Side-chain changes in a minibinder against a sole V-set domain

An arginine stood out on one strand of the target, an immunoglobulin V-set domain-containing protein from Solea senegalensis, next to a hydrophobic patch. The binder was a helical protein of 84 residues. All structures here were computed, and each outcome reflects how a predicted interface scored, with nothing measured.

Target sequence: MKTDLLFTFLFIQLSKACAEVLFRSLMENQSMELSCSLQRNLGSLTHLHLYHRGVQHQITLLSMADGGEVRLSPDHRGRMQFRGGLHSLHVNVTISHLEHSDTGLYMWELSYREMDNTDLIHSDTKVFLLVEGTGT

Starting binder sequence: NIIIKILEPIINSLLDEVEEMIEKKEKEGNDESIAELKKLKNQLRMLLTAVEQAKDMSEKKIKKFLKAAIKMIKNIAKEIAEFQ

A model of the two together, with the target as the first chain:
């Protein structure tokens, strides 16, 4: 059974859209570090977001805009730190003193302005965090 | 795991529904609704991937993961319905 060249090419293109999710299992009060690599060969990076889809709803943990302010989720301000910016090679976020509400999916979103004025939305590194208690 | 086999069709049905809603909003030119619906679509795709990968977890972790995932899917479905 042979896959023709067209299906092989389409599979490669689709596999970029079906990135794996990394599972992390951590205990309450531990820390988690999330990292996003910024591609240097794309157009102008205009926005970076880190979203958390918790059990109840989604929030924006971190938002960066070109020429604008960096915003952190108010609910995480005292236990979240970040390093880097839109012109860095990486952006890193550390969430300390993990709570059960930190369980869920973490997603990076990068927005680029390409040379033809077309916006490109790129999702990178996805993590599903399970926060475990000490028992009971 | 039987729960995984139940969740996969549910997530795929929600993905189909969201894709149809995006198409309707594109005809209307409602760019803000399209952007929000695409975020929900991405969450569902990531959850589908996570559900498919969960078969490799230990039984303790699978139970905790599936309990959380079921609630997340339920709440995402409610958010999609609010785009009427």
């Amino acid at each position: 059974m042979k896959t023709d060249l067209l299906f092989t090419f389409l599979f490669i293109q689709l596999s970029k859209a079906c990135a794996e999710v990394l599972f992390r299992s951590l205990m309450e009060n531990q820390s988690m570090e999330l990292s996003c690599s910024l591609q240097r060969n794309l157009g102008s990076l205009t926005h970076l977001h880190l979203y958390h889809r918790g059990v109840q709803h989604q929030i924006t943990l971190l938002s960066m805009a070109d020429g604008g302010e960096v915003r952190l989720s108010p609910d995480h301000r005292g236990r979240m730190q970040f390093r880097g910016g839109l012109h860095s090679l990486h952006v890193n976020v550390t969430i300390s003193h993990l709570e059960h509400s930190d369980t869920g999916l973490y997603m990076w979103e990068l927005s680029y302005r390409e040379m033809d004025n077309t916006d490109l939305i790129h999702s990178d590194t996805k993590v599903f965090l399970l926060v475990e208690g000490t028992g009971t | 795991n039987i729960i995984i086999k139940i969740l996969e069709p549910i997530i795929n049905s929600l993905l189909d529904e969201v894709e149809e809603m995006i198409e309707k909003k594109e005809k209307e030119g409602n760019d803000e609704s399209i952007a929000e619906l695409k975020k929900l679509k991405n969450q569902l795709r990531m959850l589908l991937t996570a559900v498919e990968q969960a078969k490799d977890m230990s039984e303790k972790k699978i139970k905790k993961f599936l309990k959380a995932a079921i609630k997340m899917i339920k709440n995402i479905a409610k958010e999609i319905a609010e785009f009427q």

That arginine, target R53, was surrounded by binder Q43 from helix 2 and M72, I76 and E79 from helix 3. Binder M46, A50, M57, F65 and M72 covered the patch around target F23, L105 and F128. The starting design was the first baseline, and each variant was compared with the baseline of the time.

1. K to R at position 60, in helix 3, scored above the baseline. Neither side chain held a steady contact with the target, so the contacts did not explain the gain. R60 was carried forward.

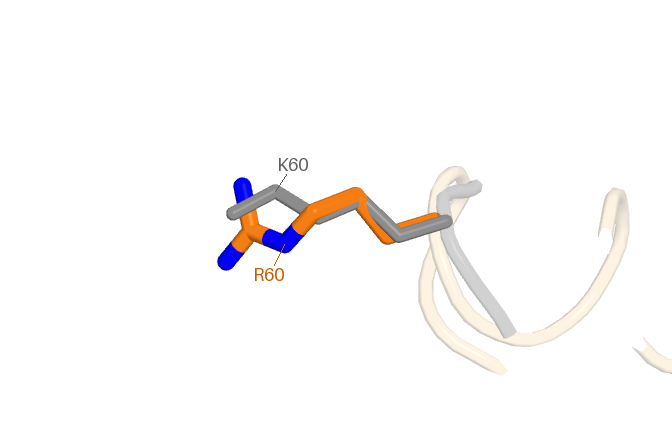
K to R at position 60, with no target residue close enough to draw; in close-ups the old side chain is gray, the new one orange and target residues blue. The close-ups each come from a single predicted structure, whose polar contacts are dashed; the discussion ignores those that don't recur across predictions.

2. M to W at position 57 was predicted to diminish binding greatly. Both residues rested against target F23 from the loop between helices 2 and 3. A rigid indole may have fitted that spot less well than flexible methionine. M57 stayed.

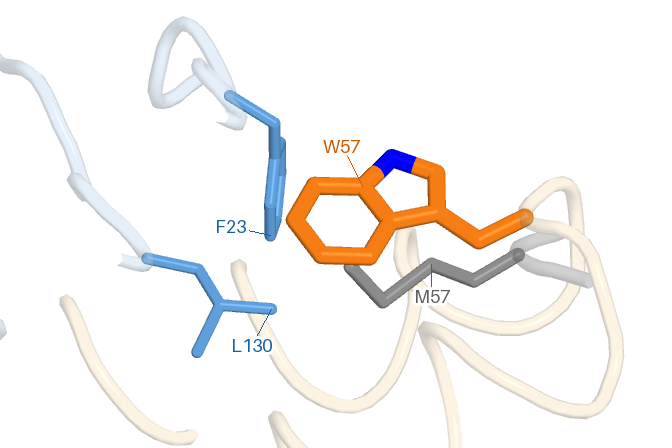
M to W at position 57, with target F23 and L130.

3. N to S at position 75, in helix 3, was inferior by the score. Asparagine had hydrogen-bonded to the backbone of target V55, whereas serine bonded to target R53 and the Q56 backbone. Binder L47, Q53 and K61 also lost packing, suggesting that the shorter side chain seated the binder less well. N75 was retained.

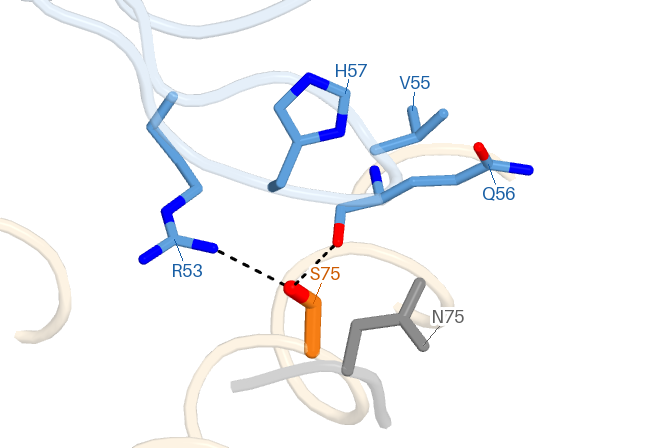
N to S at position 75, with target R53, V55, Q56 and H57.

4. Q to K at position 53 with M to V at position 72 had a strongly negative predicted effect. The binder could no longer be placed reliably. Its Q53 had hydrogen-bonded to the target V21 backbone, and its M72 had reached across target R53, V55, L105 and F128. Short, branched valine probably could not span that surface, but either change could have been responsible. Both were dropped.

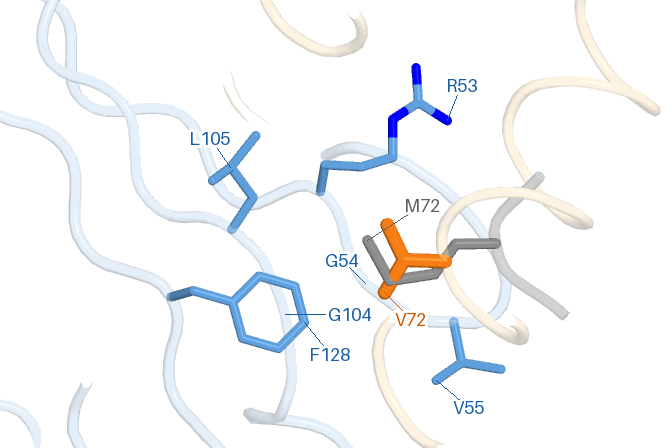
M to V at position 72, with target R53, V55, L105 and F128.

5. K to P at position 61 with F to L at position 65 scored far below the baseline, and the binding mode became uncertain. In helix 3, K61 had hydrogen-bonded to target S25, while F65 lay against target F23, F128 and L130. Proline can disturb a helix and leucine offers less surface than phenylalanine, though their effects were not separated. Neither was kept.

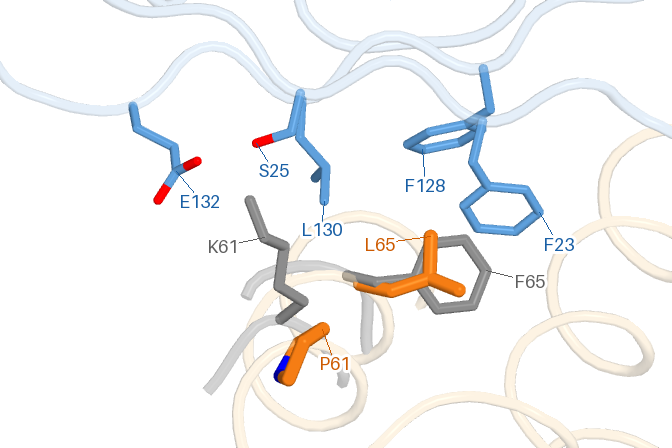
K to P at position 61 and F to L at position 65, laid onto the earlier design's pose, with target F23, S25, F128 and L130.

6. N to D at position 75 was predicted to diminish binding sharply, leaving no dependable placement. Aspartate has nearly the shape of asparagine, but it is charged and its side chain cannot donate a hydrogen bond. That probably made it a poor partner for the target V55 backbone. N75 remained.

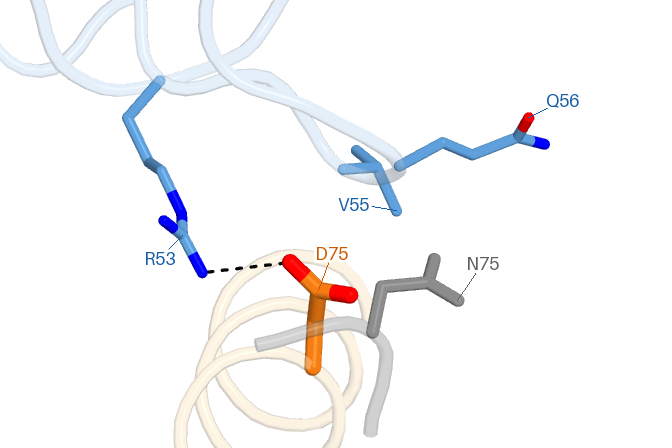
N to D at position 75, with target R53, V55 and Q56.

7. For Q to E at position 53, in helix 2, the predicted effect was strongly negative. Glutamate only grazed target V21 and F23, and the backbone hydrogen bond disappeared. Binder F65 also lost touch with target L130, which binder K64 picked up. A charge seemed ill suited to this partly hydrophobic edge, and glutamine stayed.

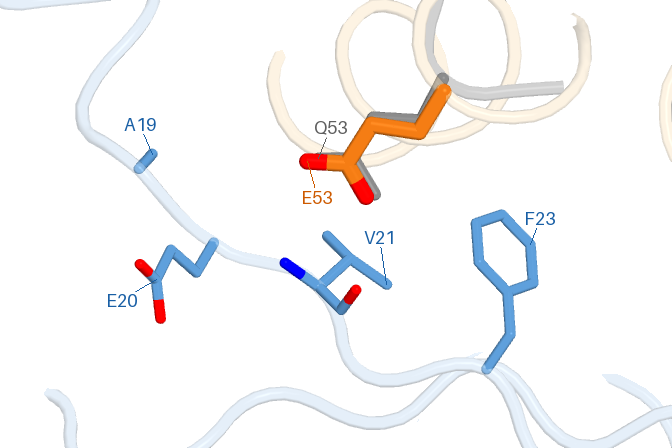
Q to E at position 53, with target E20, V21 and F23.

8. L to Y at position 47 with A to F at position 68 was far inferior by the score. No convincing arrangement of the complex emerged. L47 in helix 2 had sat against target L105, and A68 in helix 3 had just brushed target V55 and T103. Either new ring may have crowded the interface, and both were discarded.

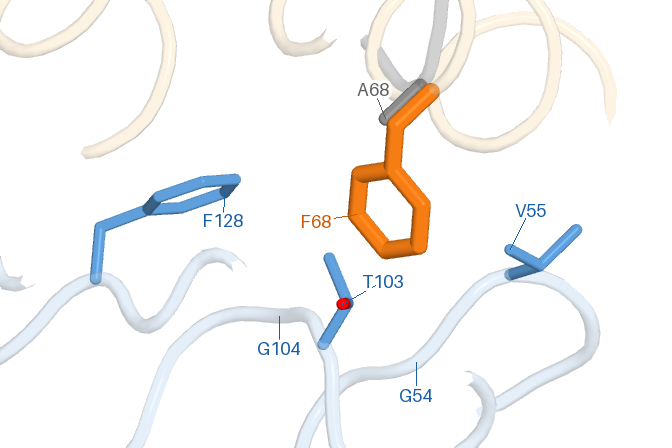
A to F at position 68, with target V55, T103 and F128.

9. E to I at position 17 with Q to E at position 43 scored below the baseline. Position 17, in helix 1, had no lasting target contact either way. Binder E43 formed a salt bridge with target R53 but gave up glutamine's hydrogen bonding to target R53 and Q58. This was possibly a poor trade, although neither change was tested alone. The baseline stood.

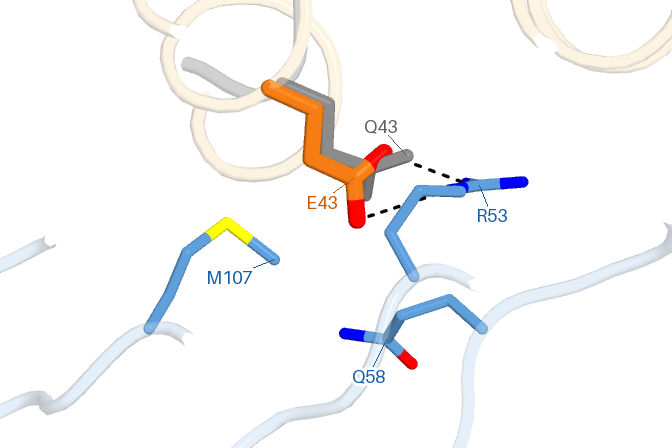
Q to E at position 43, with target R53, Q58 and M107.

10. N to L at position 75 had a large negative predicted effect. Leucine still touched target Q56 but could not hydrogen-bond to the V55 backbone. Contacts elsewhere were reshuffled, with binder Q43 and A50 losing their packing on target R53 and F23. With serine and aspartate also inferior, the position appeared to need both the reach and the neutral amide of asparagine, which stayed.

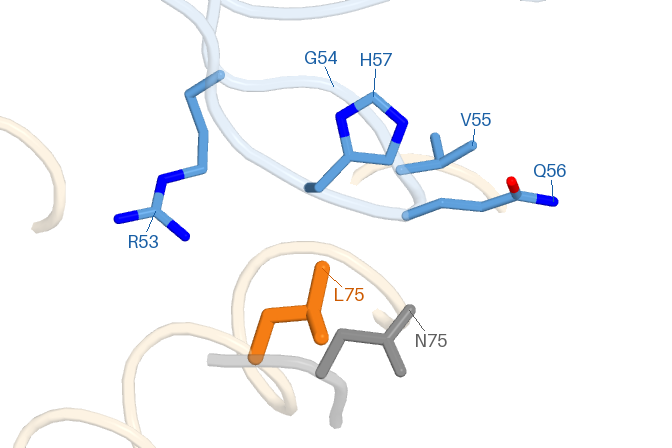
N to L at position 75, with target R53, V55 and Q56.

11. Q to R at position 53 scored far below the baseline. The binder's new arginine kept the hydrogen bond to the target V21 backbone and added a salt bridge with target E20. However, it no longer packed against target V21 and F23, the binder shifted, and its L47 left target L105. Charge of either sign seemed to unsettle this edge, so glutamine was kept.

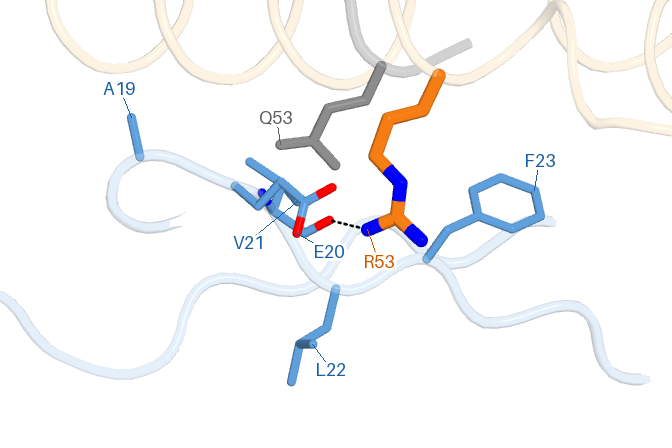
Q to R at position 53, with target E20, V21 and F23.

12. K to Q at position 71, in helix 3, was predicted to boost binding. Lysine had leaned on target V55, which glutamine hardly reached, so no added contact explained the gain. Removing a positive charge beside a hydrophobic residue may have helped. Q71 joined R60 in the baseline.

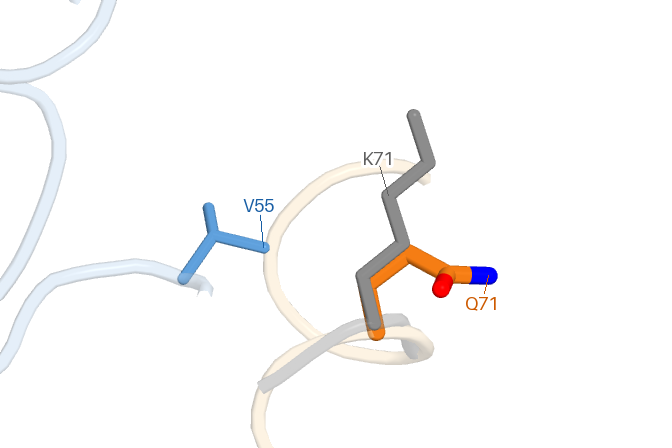
K to Q at position 71, with target V55.

13. E to Q at position 28 scored about level with the baseline. This helix 1 position made no stable target contact in either form, consistent with its charge mattering little. The change was not adopted.

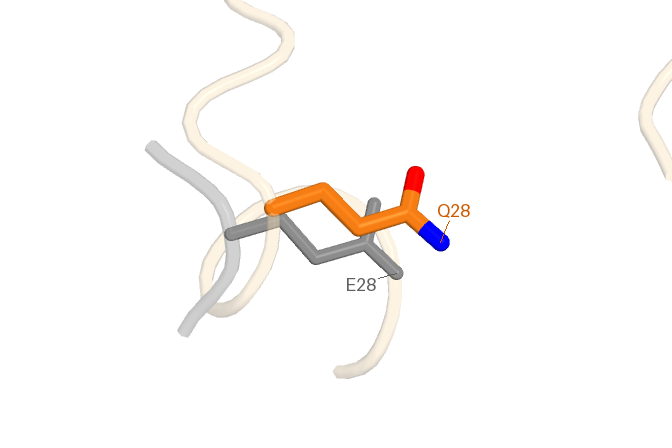
E to Q at position 28, with no target residue close enough to draw.

14. K to R at position 39 with A to L at position 50, both in helix 2, was superior by the score. Lysine had only skimmed target Y51 and Q58, whereas arginine packed against and hydrogen-bonded to Y51 and formed a salt bridge with target E109. Leucine kept alanine's contacts with target V21 and F23 and extended to F128. Binder D31, I34 and K38 also engaged target T118, while binder Q53 lost its packing. Better polar pairing and fuller hydrophobic coverage could each have contributed, and both changes were carried forward.

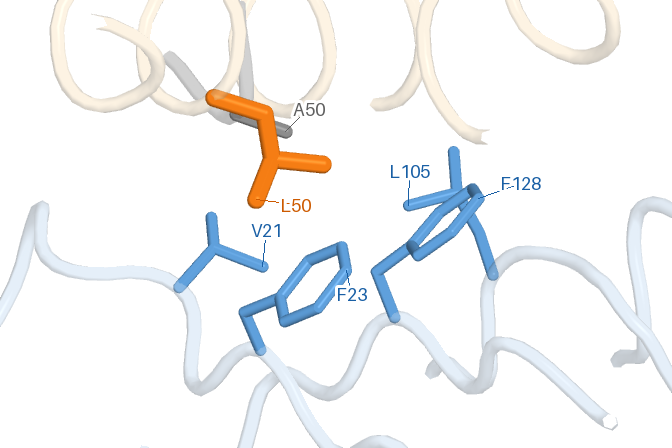
A to L at position 50, with target V21, F23, L105 and F128.

15. R to Y at position 39 with L to F at position 47 was predicted to diminish binding severely, and the binder found no reliable position. Tyrosine could not replace the salt bridge to target E109, and phenylalanine may have been too bulky against target L105. Both aromatic changes at position 47 had come with a second change, so crowding remained a guess. R39 and L47 stayed.

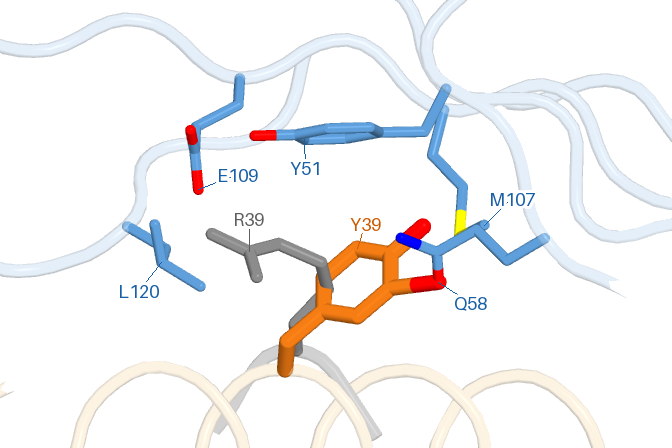
R to Y at position 39, with target Y51, M107 and E109.

16. R to H at position 60 left the score essentially unchanged. In this baseline R60 formed a salt bridge with target E132, and histidine replaced it with a hydrogen bond. Either polar contact apparently served at this rim of the site. R60 was retained.

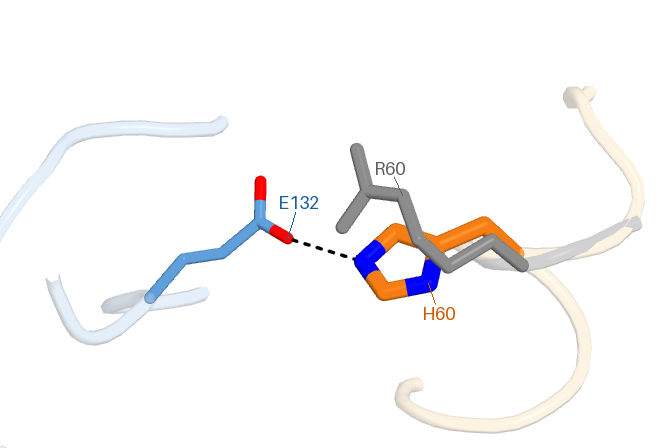
R to H at position 60, with target E132.

The best design was variant 14, carrying R39, L50, R60 and Q71. It scored far above the start, and its interface was predicted with confidence.

Final binder sequence: NIIIKILEPIINSLLDEVEEMIEKKEKEGNDESIAELKRLKNQLRMLLTLVEQAKDMSERKIKKFLKAAIQMIKNIAKEIAEFQ

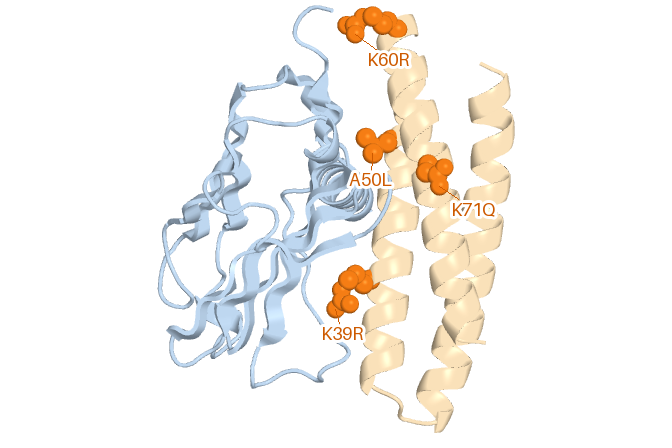
The final complex, with the target pale blue, the binder pale orange and the side chains that differ from the start as orange spheres.

The predictions favored a hydrophobic center, with binder M46, L47, L50, M57, F65 and M72 covering target V21, F23, L105 and F128. Around target R53 they favored neutral Q43, with I76 supplying packing and E79 a salt bridge, and they favored asparagine at 75 for the backbone of target V55 and Q56. At the rims, basic binder residues met target acids: K38 with D119, R39 with E109, and R60 and K64 with E132. Glutamine was preferred to lysine at 71. Support for R39 and L50 came only as a pair, and M46, I76, E79, K38 and K64 were never varied.

The predictions disfavored tryptophan at binder position 57, serine, aspartate or leucine at 75, and charge at 53, although Q53 lay outside the final interface. Less certainly, since they came in pairs, they disfavored aromatic rings at 39, 47 and 68, smaller side chains at 65 and 72, proline at 61 and glutamate at 43. A new salt bridge did not guarantee a better score when existing packing or hydrogen bonds were lost.